The site on this N-acetyltransferase domain-containing protein poses a mixed chemical problem. An exposed strand at the N-terminus offers backbone hydrogen bonds, while the helix beside it presents greasy and polar side chains together. A minibinder has to pair with the strand and suit both kinds of neighbour.

Target sequence: MTAIEILEIHDIQNNQHHLSDLLQNTVDGGASIGFLSPITNNEILDYWNEVNNELANGTRKLWVAIQNGNIVGSIQLSMVNKKNGLHRANVEKLMVASSARKQGIATLLINNLESFAKTNKLSLLVLDTREGDISEKLYKKMGFIRVGVIPNFVVSSNGNYDGTVMYYKNIH

Starting binder: MFRAEFRNASGRRVRITSEDLPDRVIYYVEIYAVGADDPDALPELHRAYLIRPDPGEVLDDAAAEFFRLIVAKLRRE

Backbone model:
């Protein structure tokens, strides 16, 4: 049998190497997750240090997918600290290693994050993704509702501008 | 589907449910803090496991084997 485990990471330290490889693989694959290719080692280190601080102060949650002892995917939830937005959170940085795709890992990560949201009274999930990315099919399949496009929201490594598309899902 | 509920070696309540699909089984595990015995208590930890059969395996047999192994592991935690 093949088994994939989803679990929460509370501290980057013991997983930093695997998480850095995942981020490198994702950016090299052309994903629009806030970095331009080529990503430097310093950018990777600074990013995971920032995530680690947010895990420690409770403003971010991180889940990983493990297959054969390796981290092959991750997803994050960024919490809102405004009193009128405590019921919502942003879904960010869904990543699946190129070697581990087409095994339902992204679906499993989203399902696990939604279970957390349900039990923690987060009734609204919001995300954005680059317009036209294959991720739109995934989010629609998972029941996210398309809101619309903000044009010219990101720049790609070739200098072209791309729109971002906003999605939301109510969690009951 | 409800699958199991028990107290592990650390005194934590553990609750396991599943989603059974034609080609895979997903186990959802909720783990509660020590002393969180209130029926309205919320789980502290969330884990999930996705099980698929290798070529030639029967899904239900593979999932049942995995369930026995993970329950034994969770009981000892």
């Amino acid at each position: 049998m093949t088994a994939i485990e989803i679990l929460e990471i509370h501290d980057i330290q013991n997983n930093q190497h695997h998480l850095s490889d995942l981020l490198q693989n994702t950016v090299d694959g052309g994903a629009s997750i806030g970095f331009l290719s080529p990503i430097t080692n310093n950018e990777i280190l600074d990013y995971w240090n920032e995530v680690n601080n947010e895990l420690a102060n409770g403003t971010r949650k991180l889940w990983v997918a493990i297959q054969n002892g390796n981290i092959v995917g991750s997803i994050q939830l960024s919490m809102v600290n405004k009193k009128n937005g405590l019921h919502r959170a942003n879904v960010e940085k869904l990543m699946v290693a190129s070697s581990a795709r087409k095994q339902g890992i992204a679906t499993l990560l989203i399902n696990n994050l939604e279970s957390f949201a349900k039990t923690n009274k987060l009734s609204l999930l919001v995300l954005d993704t680059r317009e036209g990315d294959i991720s739109e099919k995934l989010y629609k399949k998972m029941g996210f509702i398309r809101v619309g496009v903000i044009p010219n929201f990101v720049v790609s490594s070739n200098g072209n501008y791309d729109g971002t598309v906003m999605y939301y899902k109510n969690i009951h | 589907m409800f699958r199991a509920e028990f107290r592990n070696a650390s005194g934590r309540r553990v609750r396991i449910t599943s989603e059974d699909l034609p080609d895979r089984v997903i186990y959802y595990v909720e783990i509660y803090a020590v002393g969180a015995d209130d029926p309205d208590a919320l789980p502290e930890l969330h884990r999930a496991y996705l099980i698929r059969p290798d070529p030639g395996e029967v899904l239900d047999d593979a999932a049942a084997e995995f369930f026995r192994l993970i329950v034994a592991k969770l009981r000892r935690e």

All structures and binding outcomes here come from computation rather than experiment. At the start, Ala48, Leu50 and Arg52 on the binder's fourth strand pair with the backbones of target Ile6, Ile4 and Thr2. Binder His46 lies against the target helix, and the binder's helix and a loop gather around target Met1. Each design makes replacements in the incumbent, the best binder so far, and is compared with it.

The first design has isoleucine in place of Ala48, which both pairs with and rests against target Ile6. It is predicted to impair binding. Isoleucine also reaches target Leu108 and Asn112, but binder Pro43 leaves target Thr119, and binder His46 loses its contact with Phe116 and its hydrogen bond to Thr119. In this background, the added bulk may shift the binder against the target helix.

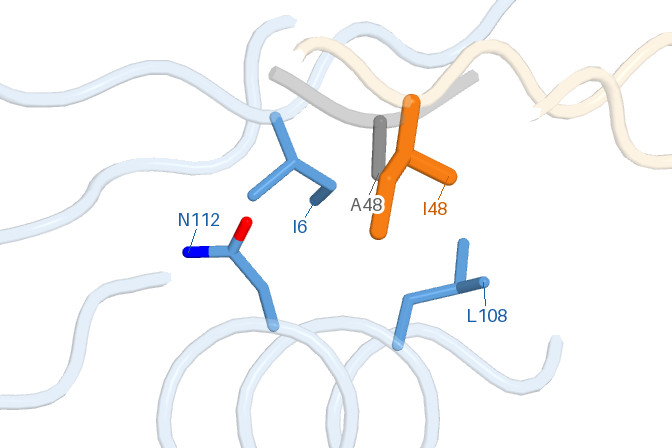
Isoleucine (orange) in place of Ala48 (gray), with target Ile6, Leu108 and Asn112 in blue. Only one of the repeated predictions is pictured each time, with dashes for its possible hydrogen bonds; the text goes by what most predictions agree on, which may be fewer bonds.

Next comes tryptophan in place of Arg47, a fourth-strand residue that only grazes target Ile6 and Asn112. This is predicted to impair binding severely, and no reliable complex emerges. Arginine's sparse contacts do not explain the loss, though a rigid indole may fit poorly beside the paired strands.

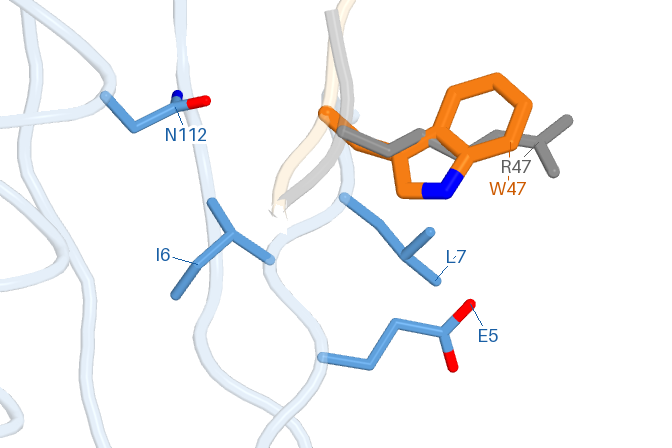
Tryptophan in place of Arg47, with target Glu5, Ile6, Leu7 and Asn112.

Another design combines valine in place of His46 with lysine in place of Tyr49. The histidine touches target Ser115, Phe116 and Thr119 and hydrogen-bonds to Thr119, while the tyrosine lies against target Glu5 and hydrogen-bonds to it. The pair is predicted to impair binding greatly. The binder cannot be placed with confidence, perhaps because two rings that both pack and hydrogen-bond go at once.

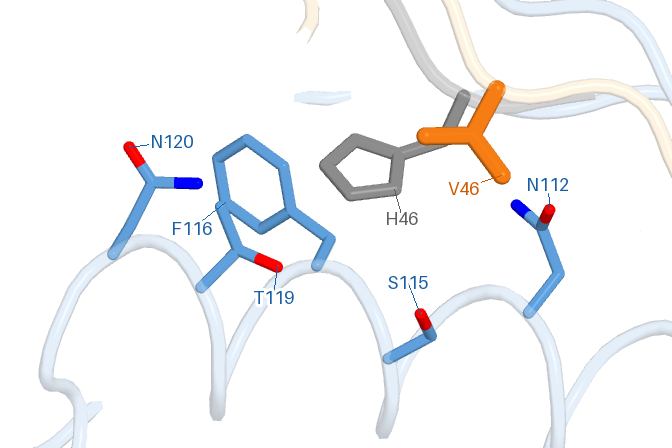
Valine in place of His46, with target Ser115, Phe116 and Thr119.

In the binder's loops, histidine goes in place of Pro43, which touches target Thr119, and leucine in place of Asp54, which touches target Met1 and hydrogen-bonds to its backbone and to Thr2. Together they are predicted to impair binding. His43 still meets Thr119 and Leu54 still meets Met1, but leucine's side chain cannot supply aspartate's hydrogen bonds. That loss is a plausible cause, although removing the proline may also matter.

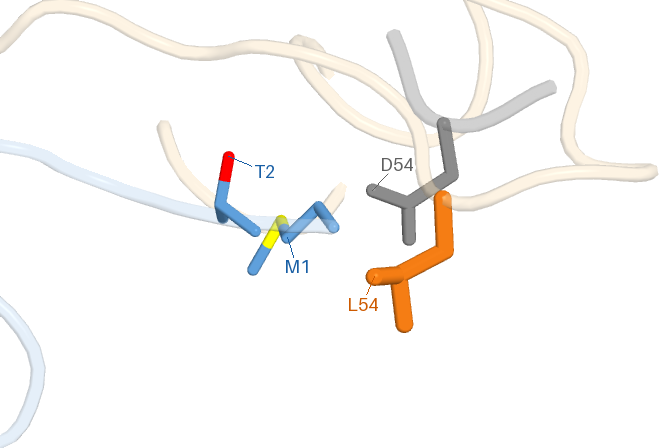
Leucine in place of Asp54, beside target Met1 and Thr2.

Arginine in place of Pro43 changes only the loop contact with target Thr119. The replacement is predicted to impair binding sharply, leaving no trustworthy arrangement of the chains. Proline restricts the backbone and may hold this loop in shape.

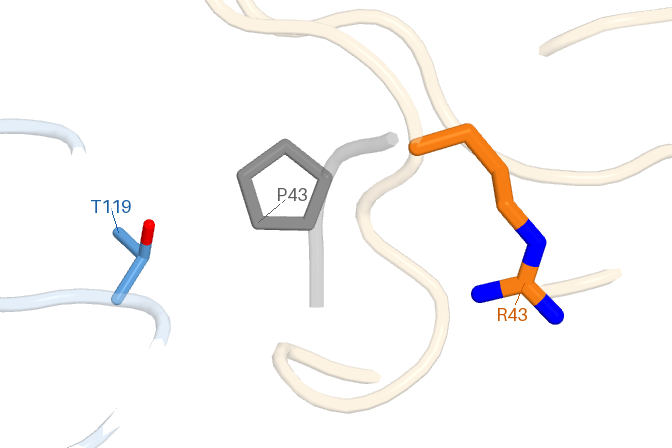
Arginine in place of Pro43, laid onto the incumbent's pose near target Thr119.

On the binder's helix, methionine goes in place of Phe66, which rests on target Met1 and Ala3. Predicted binding is essentially unchanged, and the starting binder remains the incumbent. Methionine keeps both contacts, suggesting that another large hydrophobic group can serve. Elsewhere, binder Lys73 gains a salt bridge to target Glu5, and binder Ile51 loses touch with Ala3.

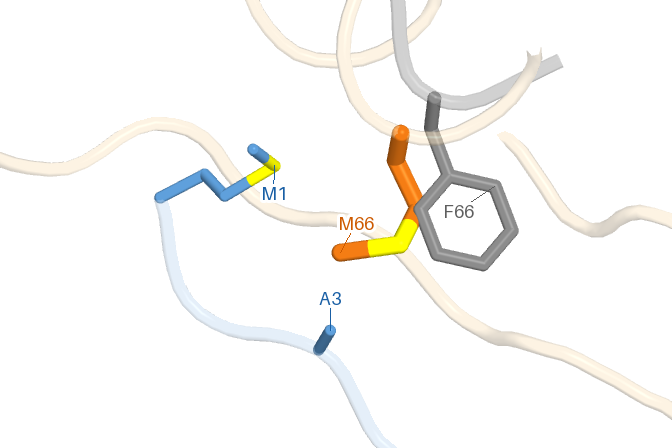
Methionine in place of Phe66, with target Met1 and Ala3.

The next design has glutamine in place of Leu50, which pairs with the backbone of target Ile4 and lies against Ile4 and Leu108. It is predicted to improve binding greatly and becomes the incumbent. Glutamine gives up the packing against Ile4, keeps the pairing and the Leu108 contact, and adds a hydrogen bond to the backbone of target Gln103. The likely advantage is an amide tip that satisfies a polar partner while the stem still packs.

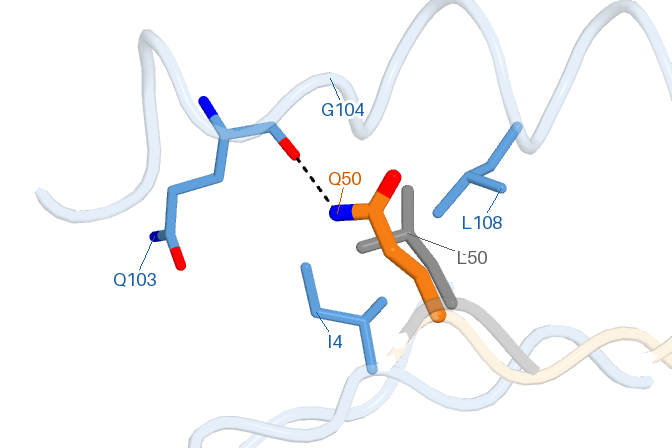
Glutamine in place of Leu50, among target Ile4, Gln103, Gly104 and Leu108.

With Gln50 carried forward, tryptophan goes in place of His46 and leucine in place of Glu57. The histidine sits against target Ser115, Phe116 and Thr119, and the loop glutamate hydrogen-bonds to the backbone of target Met1. This combination is predicted to impair binding heavily. Tryptophan touches the same three residues but lacks the hydrogen bond to Thr119, and leucine finds no lasting contact. Binder Asp54 also loses its bond to target Thr2, though binder Leu42 gains contact with Thr119. Lost hydrogen bonds at either end of the interface could be responsible.

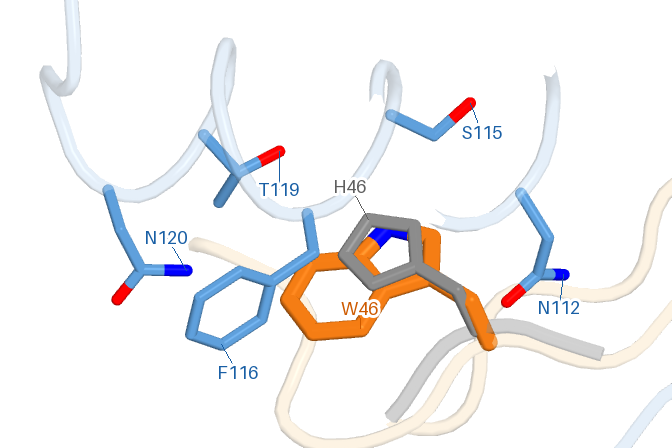
Tryptophan in place of His46, with target Ser115, Phe116 and Thr119.

Glutamate in place of Ala48, opposite target Ile6, comes with leucine in place of Ala62, a helix residue that just brushes target Met1. The design is predicted to impair binding. Glu48 keeps the Ile6 contacts, touches target Asn112 and hydrogen-bonds to its backbone, and Leu62 settles against Met1. Binder Leu42 and His46 also gain contacts, while binder Glu65 loses Met1. These gains leave the result unexplained, although partly burying a charge or crowding Met1 could be costly.

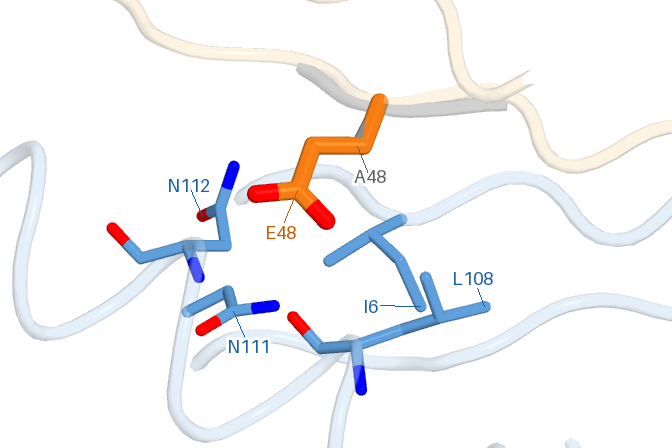
Glutamate in place of Ala48, with target Ile6, Leu108, Asn111 and Asn112.

Next, arginine goes in place of Tyr49, the hydrogen-bond partner of target Glu5, and tyrosine in place of Phe66, which touches target Met1 and Ala3. The two are predicted to impair binding severely. Yet Arg49 lies against Glu5 and forms a salt bridge, Tyr66 keeps both contacts, and binder Arg52 gains a hydrogen bond to the backbone of target Gln103. The contacts offer no clear cause, but a flexible charged chain may substitute poorly for the ring at 49.

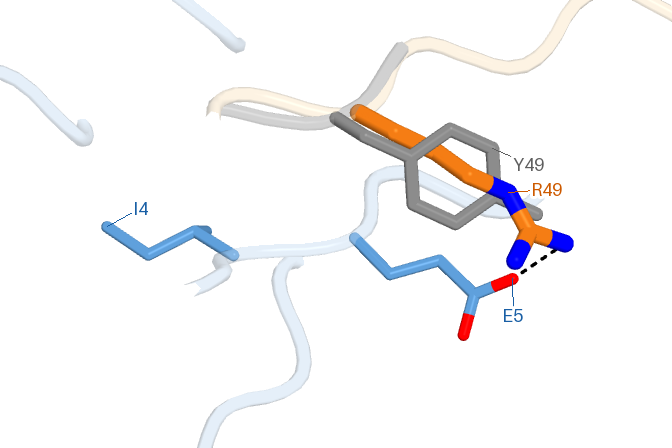
Arginine in place of Tyr49, beside target Ile4 and Glu5.

Two earlier replacements now meet: isoleucine in place of Ala48, against target Ile6, and tyrosine in place of Phe66, against target Met1 and Ala3. This design is predicted to improve binding, and both are carried forward. Ile48 adds contacts with target Leu108, Asn111 and Asn112, while Tyr66 keeps the old partners. Binder Leu42 gains target Thr119, binder Ile51 gains target Thr2, and the backbone of binder His46 hydrogen-bonds to Asn112. Fuller packing against the target helix is a plausible reason. Since isoleucine alone fares worse in the starting binder, any benefit from it seems to depend on Gln50, Tyr66 or both.

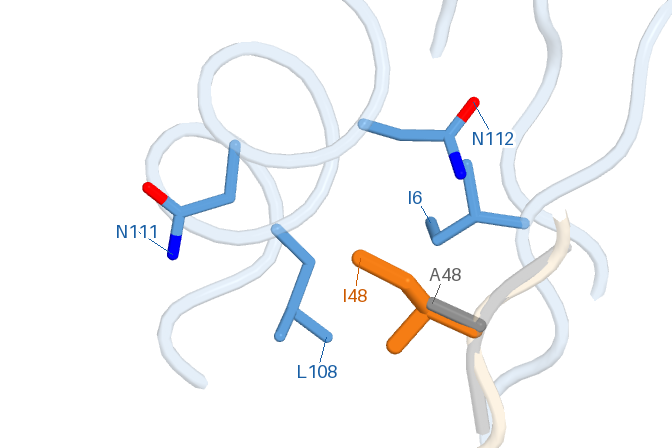
Isoleucine in place of Ala48, with target Ile6, Leu108, Asn111 and Asn112.

The following design has lysine in place of Arg47, which now rests on target Leu7, and valine in place of Tyr49, the partner of target Glu5. It is predicted to impair binding greatly. Lysine makes no persistent contact, and valine touches Glu5 without a hydrogen bond. Binder Pro43 loses target Thr119, and binder His46 loses target Phe116 and its backbone bond to Asn112. Either replacement may unsettle the strand, with effects reaching the neighbouring loop.

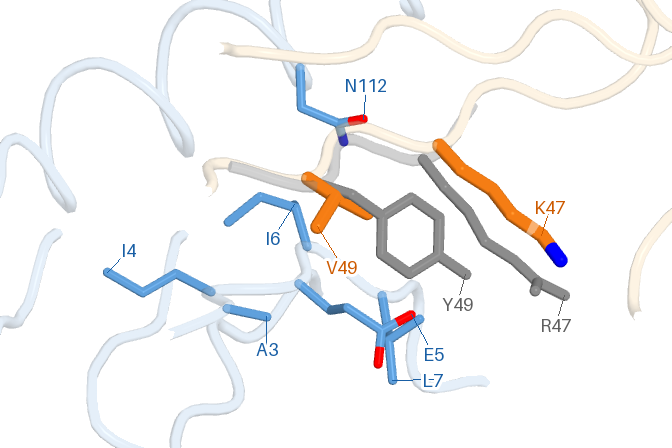
Valine in place of Tyr49 and lysine in place of Arg47, with target Glu5, Ile6 and Leu7.

Along the same strand, aspartate goes in place of Leu45, which scarcely reaches target Glu8 and His10, and valine in place of Ile51, which touches target Met1, Thr2 and Ala3. The pair is predicted to improve binding and gives a new incumbent. The contacts do not account for this: Asp45 sits near the like charge of Glu8, and Val51 touches only Met1. Neither replacement can be credited separately.

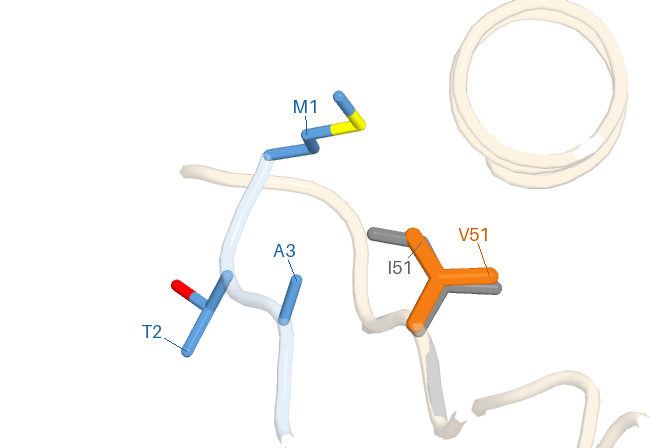
Valine in place of Ile51, with target Met1, Thr2 and Ala3.

Methionine in place of Ile48, which touches target Ile6, Leu108, Asn111 and Asn112, is combined with leucine in place of Val51, which touches target Met1. These replacements are predicted to impair binding. Both keep their partners, but binder Asp54 loses a hydrogen bond to the backbone of target Thr2. Both also remove beta-branching, which generally favors strands, so the pairing edge may be less firmly shaped.

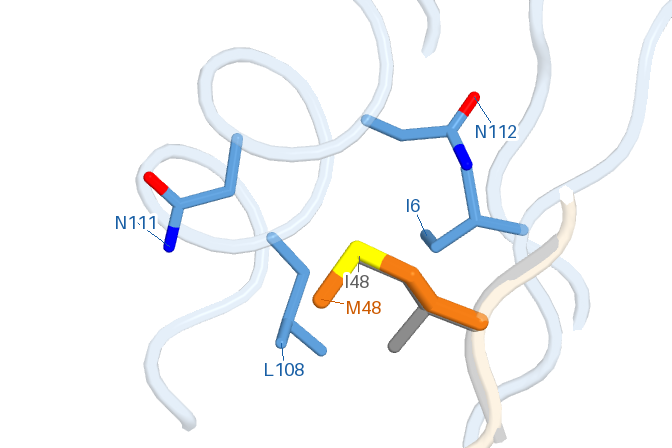
Methionine in place of Ile48, with target Ile6, Leu108, Asn111 and Asn112.

Another design puts methionine in place of Asp54, which hydrogen-bonds to target Met1 and Thr2, and glutamate in place of Tyr66, which lies against target Met1 and Ala3. It is predicted to impair binding severely. Each new side chain merely touches Met1. The missing hydrogen bonds, the missing ring or both probably loosen the hold on the target's N-terminus.

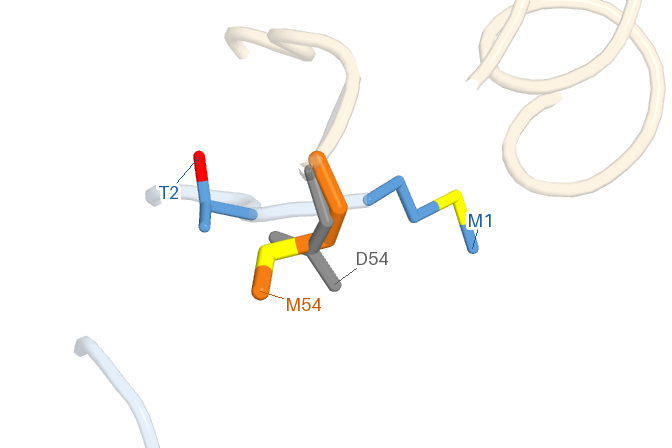
Methionine in place of Asp54, beside target Met1 and Thr2.

The best design overall carries Asp45, Ile48, Gln50, Val51 and Tyr66. Together these are predicted to improve binding greatly over the start, and the interface is modelled with confidence.

Final binder: MFRAEFRNASGRRVRITSEDLPDRVIYYVEIYAVGADDPDALPEDHRIYQVRPDPGEVLDDAAAEYFRLIVAKLRRE

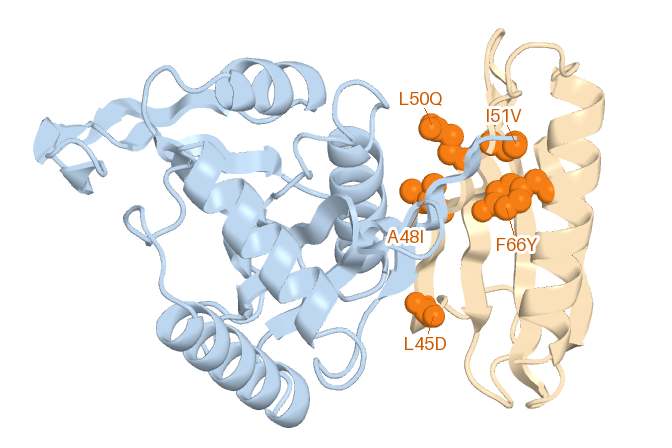
The whole final complex, with the target pale blue, the binder pale orange and side chains that differ from the start as orange spheres.

The predictions favor a binder strand whose positions 48, 50 and 52 pair with target Ile6, Ile4 and Thr2. The clearest side-chain preference is glutamine at 50, which touches target Leu108 and hydrogen-bonds to the backbone of Gln103. Isoleucine at 48 packs against the target helix and is favored alongside Gln50 and Tyr66. Aspartate at 45 and valine at 51 are supported only as a pair.

Around that core, the favored binder keeps Pro43 and His46 against target Thr119, Arg47 against target Leu7, and Tyr49 hydrogen-bonded to target Glu5. At target Met1 it offers hydrogen bonds from Asp54 and Glu57, plus a large uncharged side chain at 66. The predictions argue against arginine at 43 and tryptophan at 47 and, on the weaker evidence of paired replacements, against giving up His46, Tyr49 or the acidic residues at 54 and 57. Extra contacts or a new salt bridge do not by themselves ensure better predicted binding.